The starting design is a 90-residue helical minibinder set against subunit IIA of a bacterial PTS fructose transporter.

Target: MGGSSVSLAGLLKPGMVNLGLKASSRDGILKELVSLAPLGEKAQHILLVNLRQREELGSTGIGRGVAIPHCRSLMLNSLTLIAGRSKAGVDFGSIDKKPARLFLLIIAPPHDPKNIYLITLGRIAQLAKDLAPNDPLYTADTPAEFIARLAELEKAL

Starting design: SKKELVKKVNKILEKALELMKKYGLTSKEFIDLFFKEFKEFLREEGFNSENADERKKIALKVVGNSDFDYFILKFLVKSLAIDFLERYVF

A model of the two together, with the target as the first chain:
Amino acid sequence: MGGSSVSLAGLLKPGMVNLGLKASSRDGILKELVSLAPLGEKAQHILLVNLRQREELGSTGIGRGVAIPHCRSLMLNSLTLIAGRSKAGVDFGSIDKKPARLFLLIIAPPHDPKNIYLITLGRIAQLAKDLAPNDPLYTADTPAEFIARLAELEKAL
Amino acid sequence: SKKELVKKVNKILEKALELMKKYGLTSKEFIDLFFKEFKEFLREEGFNSENADERKKIALKVVGNSDFDYFILKFLVKSLAIDFLERYVF
Repeated sequence: MGGSSVSLAGLLKPGMVNLGLKASSRDGILKELVSLAPLGEKAQHILLVNLRQREELGSTGIGRGVAIPHCRSLMLNSLTLIAGRSKAGVDFGSIDKKPARLFLLIIAPPHDPKNIYLITLGRIAQLAKDLAPNDPLYTADTPAEFIARLAELEKAL
Repeated sequence: SKKELVKKVNKILEKALELMKKYGLTSKEFIDLFFKEFKEFLREEGFNSENADERKKIALKVVGNSDFDYFILKFLVKSLAIDFLERYVF
């Protein structure tokens, strides 16, 4: 059971949380999330292309108002988590047909021999399983509060 | 082609989801079924299927003894399978 040292909250810094996403489209949301990556503008564009290509293979909207866009990218050398929230919600092609309001973007480096990327995807799926629609993640006022709540949810796994 | 391989994987996934609904399979039984068929598909296409076992183990650990809803389970399994294709096939 326990051996994983990966912590979702530990991967997030306040600068990697945008609680006021503005875009009204899936591509716009991806663009806003990517803008938080610690990369120059050209590298951010390449990352966005990687995400678009992954999304074309199958939507990452998991339902219940959550989307988990993800990809591997040469642009980053460590697993990177970026979080966002949209008050209005955006169509992310979710099977349950509901708009996504909570976004967890995961970018993996190309070399990841311990499969931390896939383990992290699984951890987010576990967290999403019982996430209440009125959870404090949806109403946190600051990135620090958002990250603290995420840590609480992760401890309960 | 990438799209053609993904289409075949999607067909396997949808068939396994249909069987889960029809026979009331648990999430664990569904994962076992999907990865059995996915490994056979990989062999038929000429790919080494060994690394699919690692992804199956991750999926089983995620669900444990719980049953996940259709949408989350589909997302998890599809994401693991697409990652396999991206890493070892594409």

The binder rests mainly on its third and fourth helices. The third lies along target Asn115, Leu118, Gly122 and Gln126, while the fourth covers a surface that includes target Leu57, Ile62, His70 and Ile95. Binder Asp69 and Asp83 form salt bridges with target Arg64 and Arg72, respectively.

All structures and binding changes here come from computation, not experiment. Each mutant alters the parent sequence, meaning the best binder so far.

Problem: Is p.Glu54Arg a gain or a loss for binding?

Solution: Neither, by prediction. In helix 3, binder Glu54 hydrogen-bonds to target Asn115, whereas arginine only grazes it. This bond seems to contribute little, and the parent sequence stays.

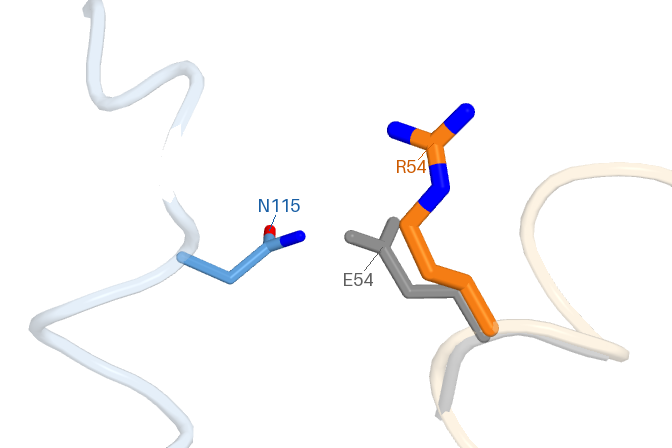
The p.Glu54Arg mutation beside target Asn115, with the old side chain gray, the new one orange and the target blue. Dashes in these pictures mark polar contacts in a single prediction; a bond that most other predictions lack is treated as absent in the text.

Problem: How does p.Ile82Lys affect the favourability of binding?

Solution: Predicted favourability drops sharply. Binder Ile82, in helix 4, nestles against target Arg54 and Leu57. Lysine still touches Leu57 and bonds to its backbone, but brings a positive charge close to Arg54, and binder Ser79 loses its hydrogen bond to target His70. Repulsion at a formerly hydrophobic contact is the likely cause, and isoleucine stays.

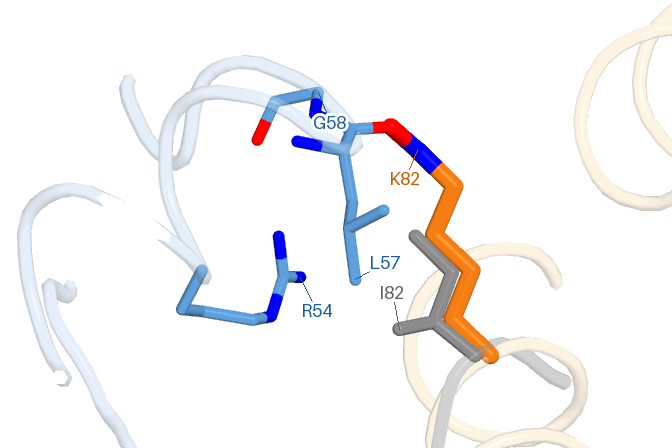
The p.Ile82Lys mutation with target Arg54, Leu57 and Gly58.

Problem: Might the p.Ser79Tyr mutant bind more poorly?

Solution: Yes, far poorer binding is expected. Binder Ser79 hydrogen-bonds from helix 4 to target His70. The mutant cannot be placed reliably on the target, so its contacts are unknown, but the ring may simply be too large here. Serine is retained.

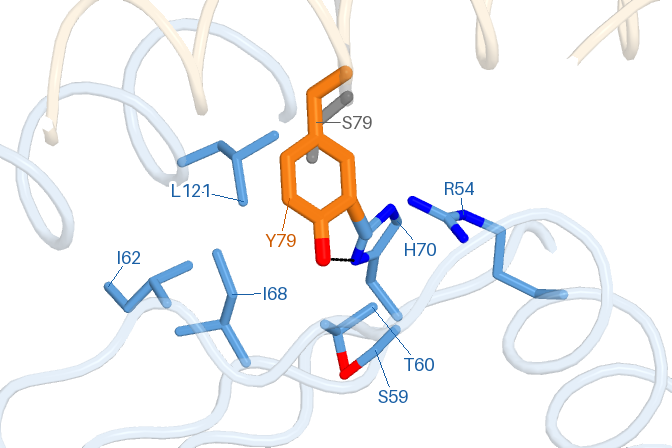
The p.Ser79Tyr mutation among target Arg54, Thr60, His70 and Leu121.

Problem: Does p.Ile58His cost anything in binding?

Solution: Yes, modelled binding weakens. Binder Ile58, in helix 3, leans on target Leu118, while histidine bonds to target Asn115 instead. Binder Glu54 and Val62 lose their hydrogen bonds to the target, although some packing appears elsewhere. A polar contact seems a poor trade for the hydrophobic one, and the mutation is dropped.

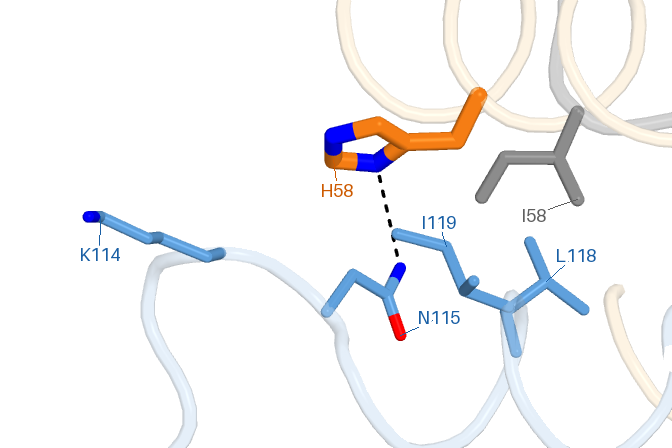
The p.Ile58His mutation with target Asn115, Leu118 and Ile119.

Problem: After p.Glu86Arg, does binding go down?

Solution: No, it is predicted to stay level. Binder Glu86, late in helix 4, only skims target Arg54 and Leu57. Arginine settles against both and hydrogen-bonds to target Asn50, yet the added contacts bring no clear benefit. The parent sequence stands.

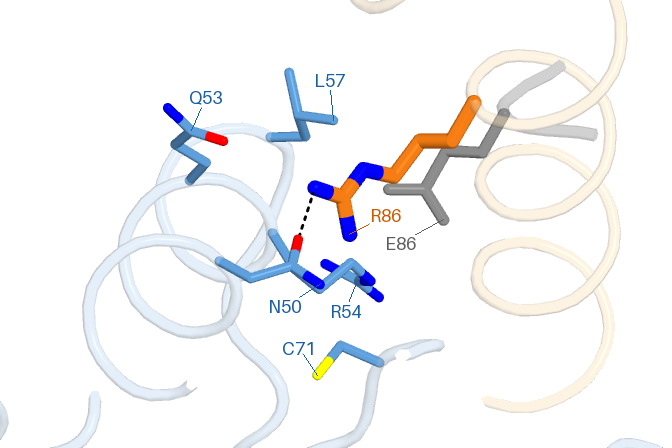
The p.Glu86Arg mutation with target Asn50, Arg54 and Leu57.

Problem: Is it true that p.Lys74Gln would impair recognition?

Solution: No, computed recognition is steady. Both side chains reach from helix 4 to target Ile95, suggesting that this contact needs no charge. Lysine remains.

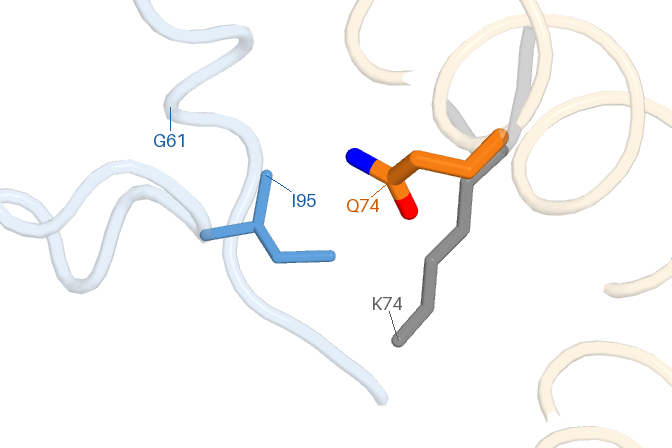
The p.Lys74Gln mutation with target Gly61 and Ile95.

Problem: Does p.Phe68His count as a gain or a loss?

Solution: The prediction is a wash. Binder Phe68, in the loop before helix 4, lies against target Gln126 and Lys129, which histidine hardly reaches. Binder Ile72 and Ser79 also lose contact, but Phe75 gains packing with target Leu121 and Ala125, perhaps compensating. The mutation is not kept.

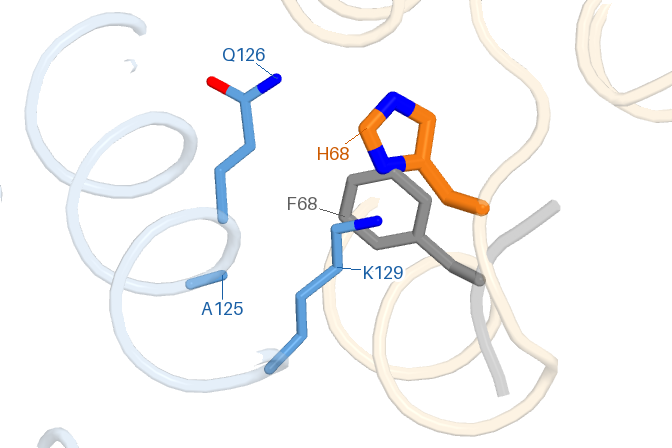
The p.Phe68His mutation with target Ala125, Gln126 and Lys129.

Problem: What does p.Val62Trp do to the favourability of binding?

Solution: It goes down in the model. Binder Val62, in helix 3, sits against target Gly122 and Gln126, with a backbone hydrogen bond to the latter. Tryptophan keeps that bond but shifts its packing from Gln126 to target Leu118, and binder Ile72 parts from target Ala128. Its bulk probably disturbs the close fit between helices, and it is discarded.

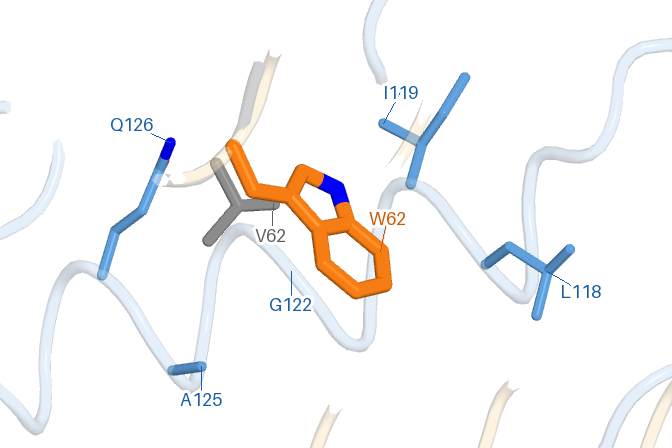
The p.Val62Trp mutation with target Leu118, Gly122 and Gln126.

Problem: Should we expect poorer binding from p.Phe75Leu?

Solution: Yes, weaker binding is predicted. From helix 4, binder Phe75 fits among target Thr60, Ile62, Ile68 and His70. Leucine misses His70, and new hydrogen bonds from binder Lys78 and Ser79 apparently cannot compensate. The pocket seems to prefer the larger aromatic side chain, which stays.

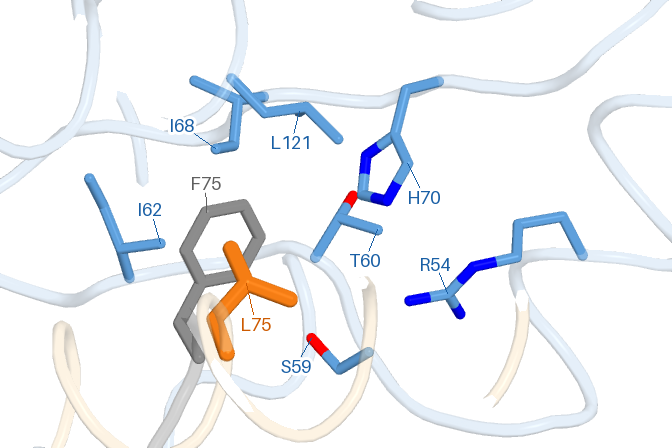
The p.Phe75Leu mutation among target Thr60, Ile62, Ile68 and His70.

Problem: Is there a binding cost to p.Val62Thr?

Solution: No, predicted binding improves. Threonine preserves valine's packing with target Gly122 and Gln126 and the backbone hydrogen bond, while binder Phe68 picks up target Ala125. A valine-like shape with a hydroxyl may suit this tight, partly polar spot, though the contacts do not fully explain the gain. This mutant becomes the parent sequence.

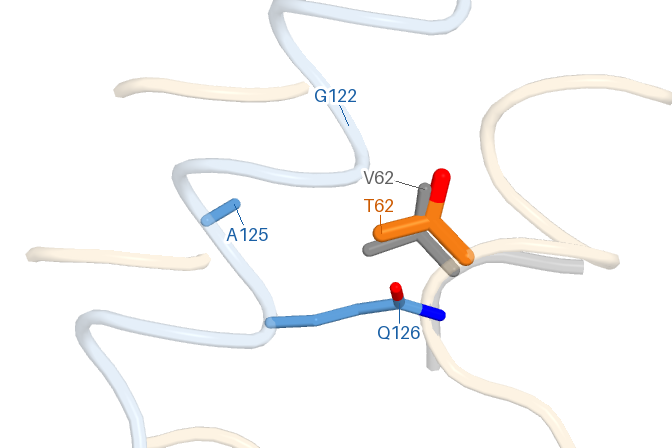
The p.Val62Thr mutation with target Gly122, Ala125 and Gln126.

Problem: Does binding fall after p.Ser66Phe?

Solution: No, it stays level in the model. Binder Ser66, in the loop after helix 3, brushes target Lys129, and phenylalanine makes fuller contact. Covering a flexible lysine may be worth little, and serine remains.

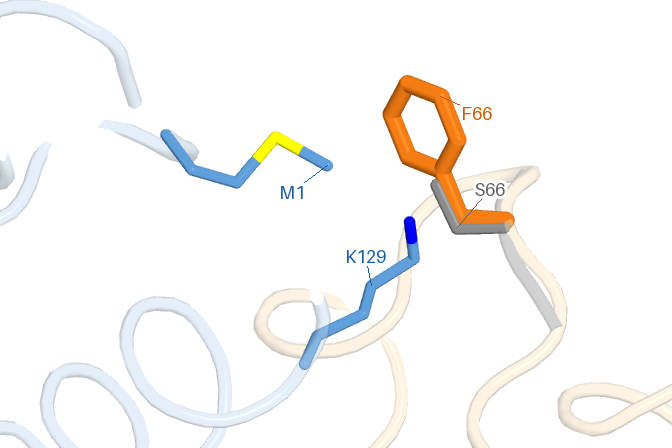
The p.Ser66Phe mutation with target Met1 and Lys129.

Problem: Would p.Glu50Lys impair recognition of the target?

Solution: No, recognition is expected to hold. Neither side chain at this helix 3 position makes lasting contact with the target, which probably explains why reversing the charge matters so little. The parent sequence is unchanged.

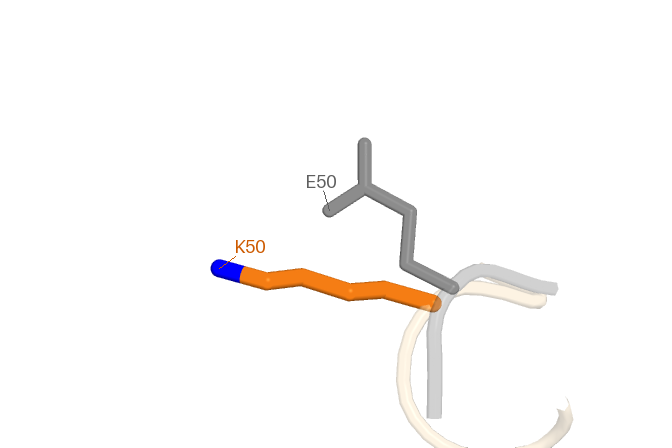
The p.Glu50Lys mutation, with no target residue near enough to draw.

Problem: With binder Thr62 in place, is p.Glu54Arg a gain or a loss?

Solution: Again neither, by prediction. The hydrogen bond to target Asn115 gives way to a glancing touch, as before, and glutamate stays.

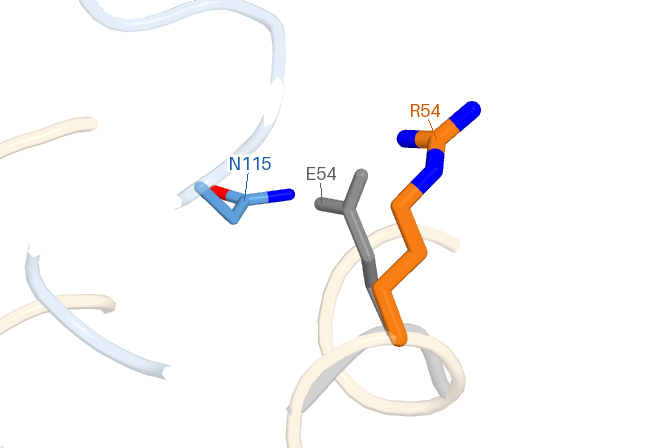
The p.Glu54Arg mutation beside target Asn115.

Problem: How does the favourability of binding respond to p.Phe71Ser?

Solution: It is predicted to rise. Binder Phe71, early in helix 4, rests on target Ile95 and Asp96. Serine keeps the Ile95 contact and hydrogen-bonds to the backbone of target Ile62 and Gly63. Satisfying those backbone groups plausibly outweighs losing both the ring and binder Phe68's contact with target Ala125. The mutation joins p.Val62Thr in the parent sequence.

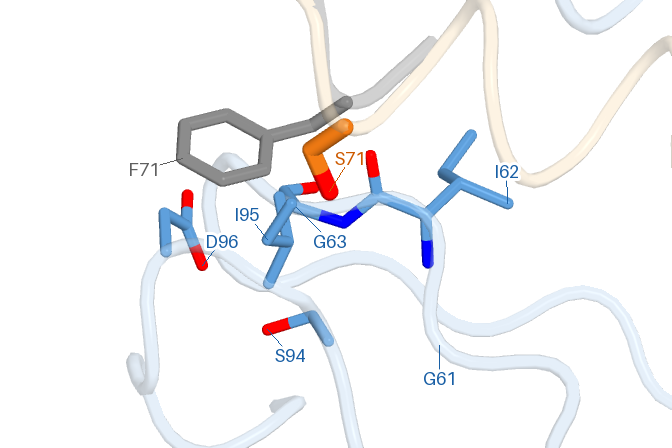
The p.Phe71Ser mutation with target Ile62, Gly63, Ile95 and Asp96.

Problem: Might p.Asn51Gly make a poorer binder?

Solution: No, similar binding is expected. Neither residue at this helix 3 position engages the target consistently. Binder Ser71 loses its bond to target Gly63 without evident cost, and asparagine is retained.

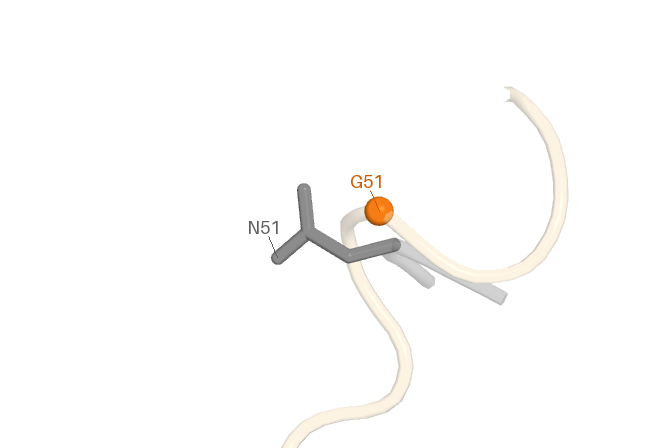
The p.Asn51Gly mutation, with no target residue close enough to show.

The best design overall is p.Val62Thr + p.Phe71Ser, which has a confidently modelled interface and is predicted to bind better than the start.

Final design: SKKELVKKVNKILEKALELMKKYGLTSKEFIDLFFKEFKEFLREEGFNSENADERKKIALKTVGNSDFDYSILKFLVKSLAIDFLERYVF

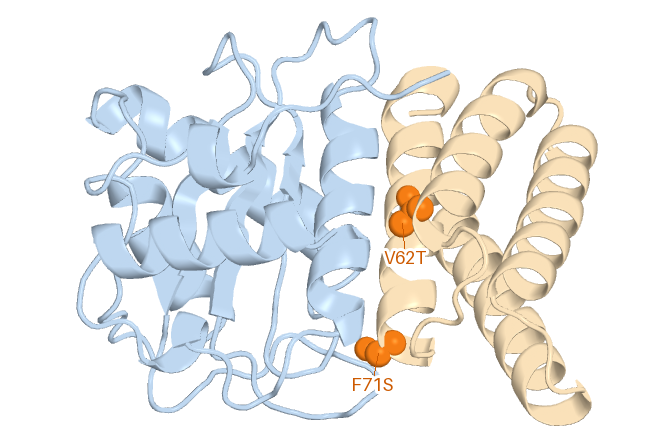
The final complex, with the target pale blue, the binder pale orange and the side chains of p.Val62Thr + p.Phe71Ser as orange spheres.

The predictions favor a binder with hydrophobic anchors: Ile58 on target Leu118, aromatic Phe75 beside target Ile62 and His70, and Ile82 against target Arg54 and Leu57. Among these they favor small hydroxyl side chains: Thr62 by target Gly122, Ser71 at the backbone of target Ile62 and Gly63, and Ser79 at target His70. The salt bridges from binder Asp69 and Asp83 persist, though no mutant tests them.

The substitutions tried at binder positions 50, 51, 54, 66, 68, 74 and 86 make little predicted difference, even when they add contacts. The predictions argue against bulky rings at 62 or 79, histidine at 58, shrinking Phe75 to leucine, and a positive charge at 82 next to target Arg54.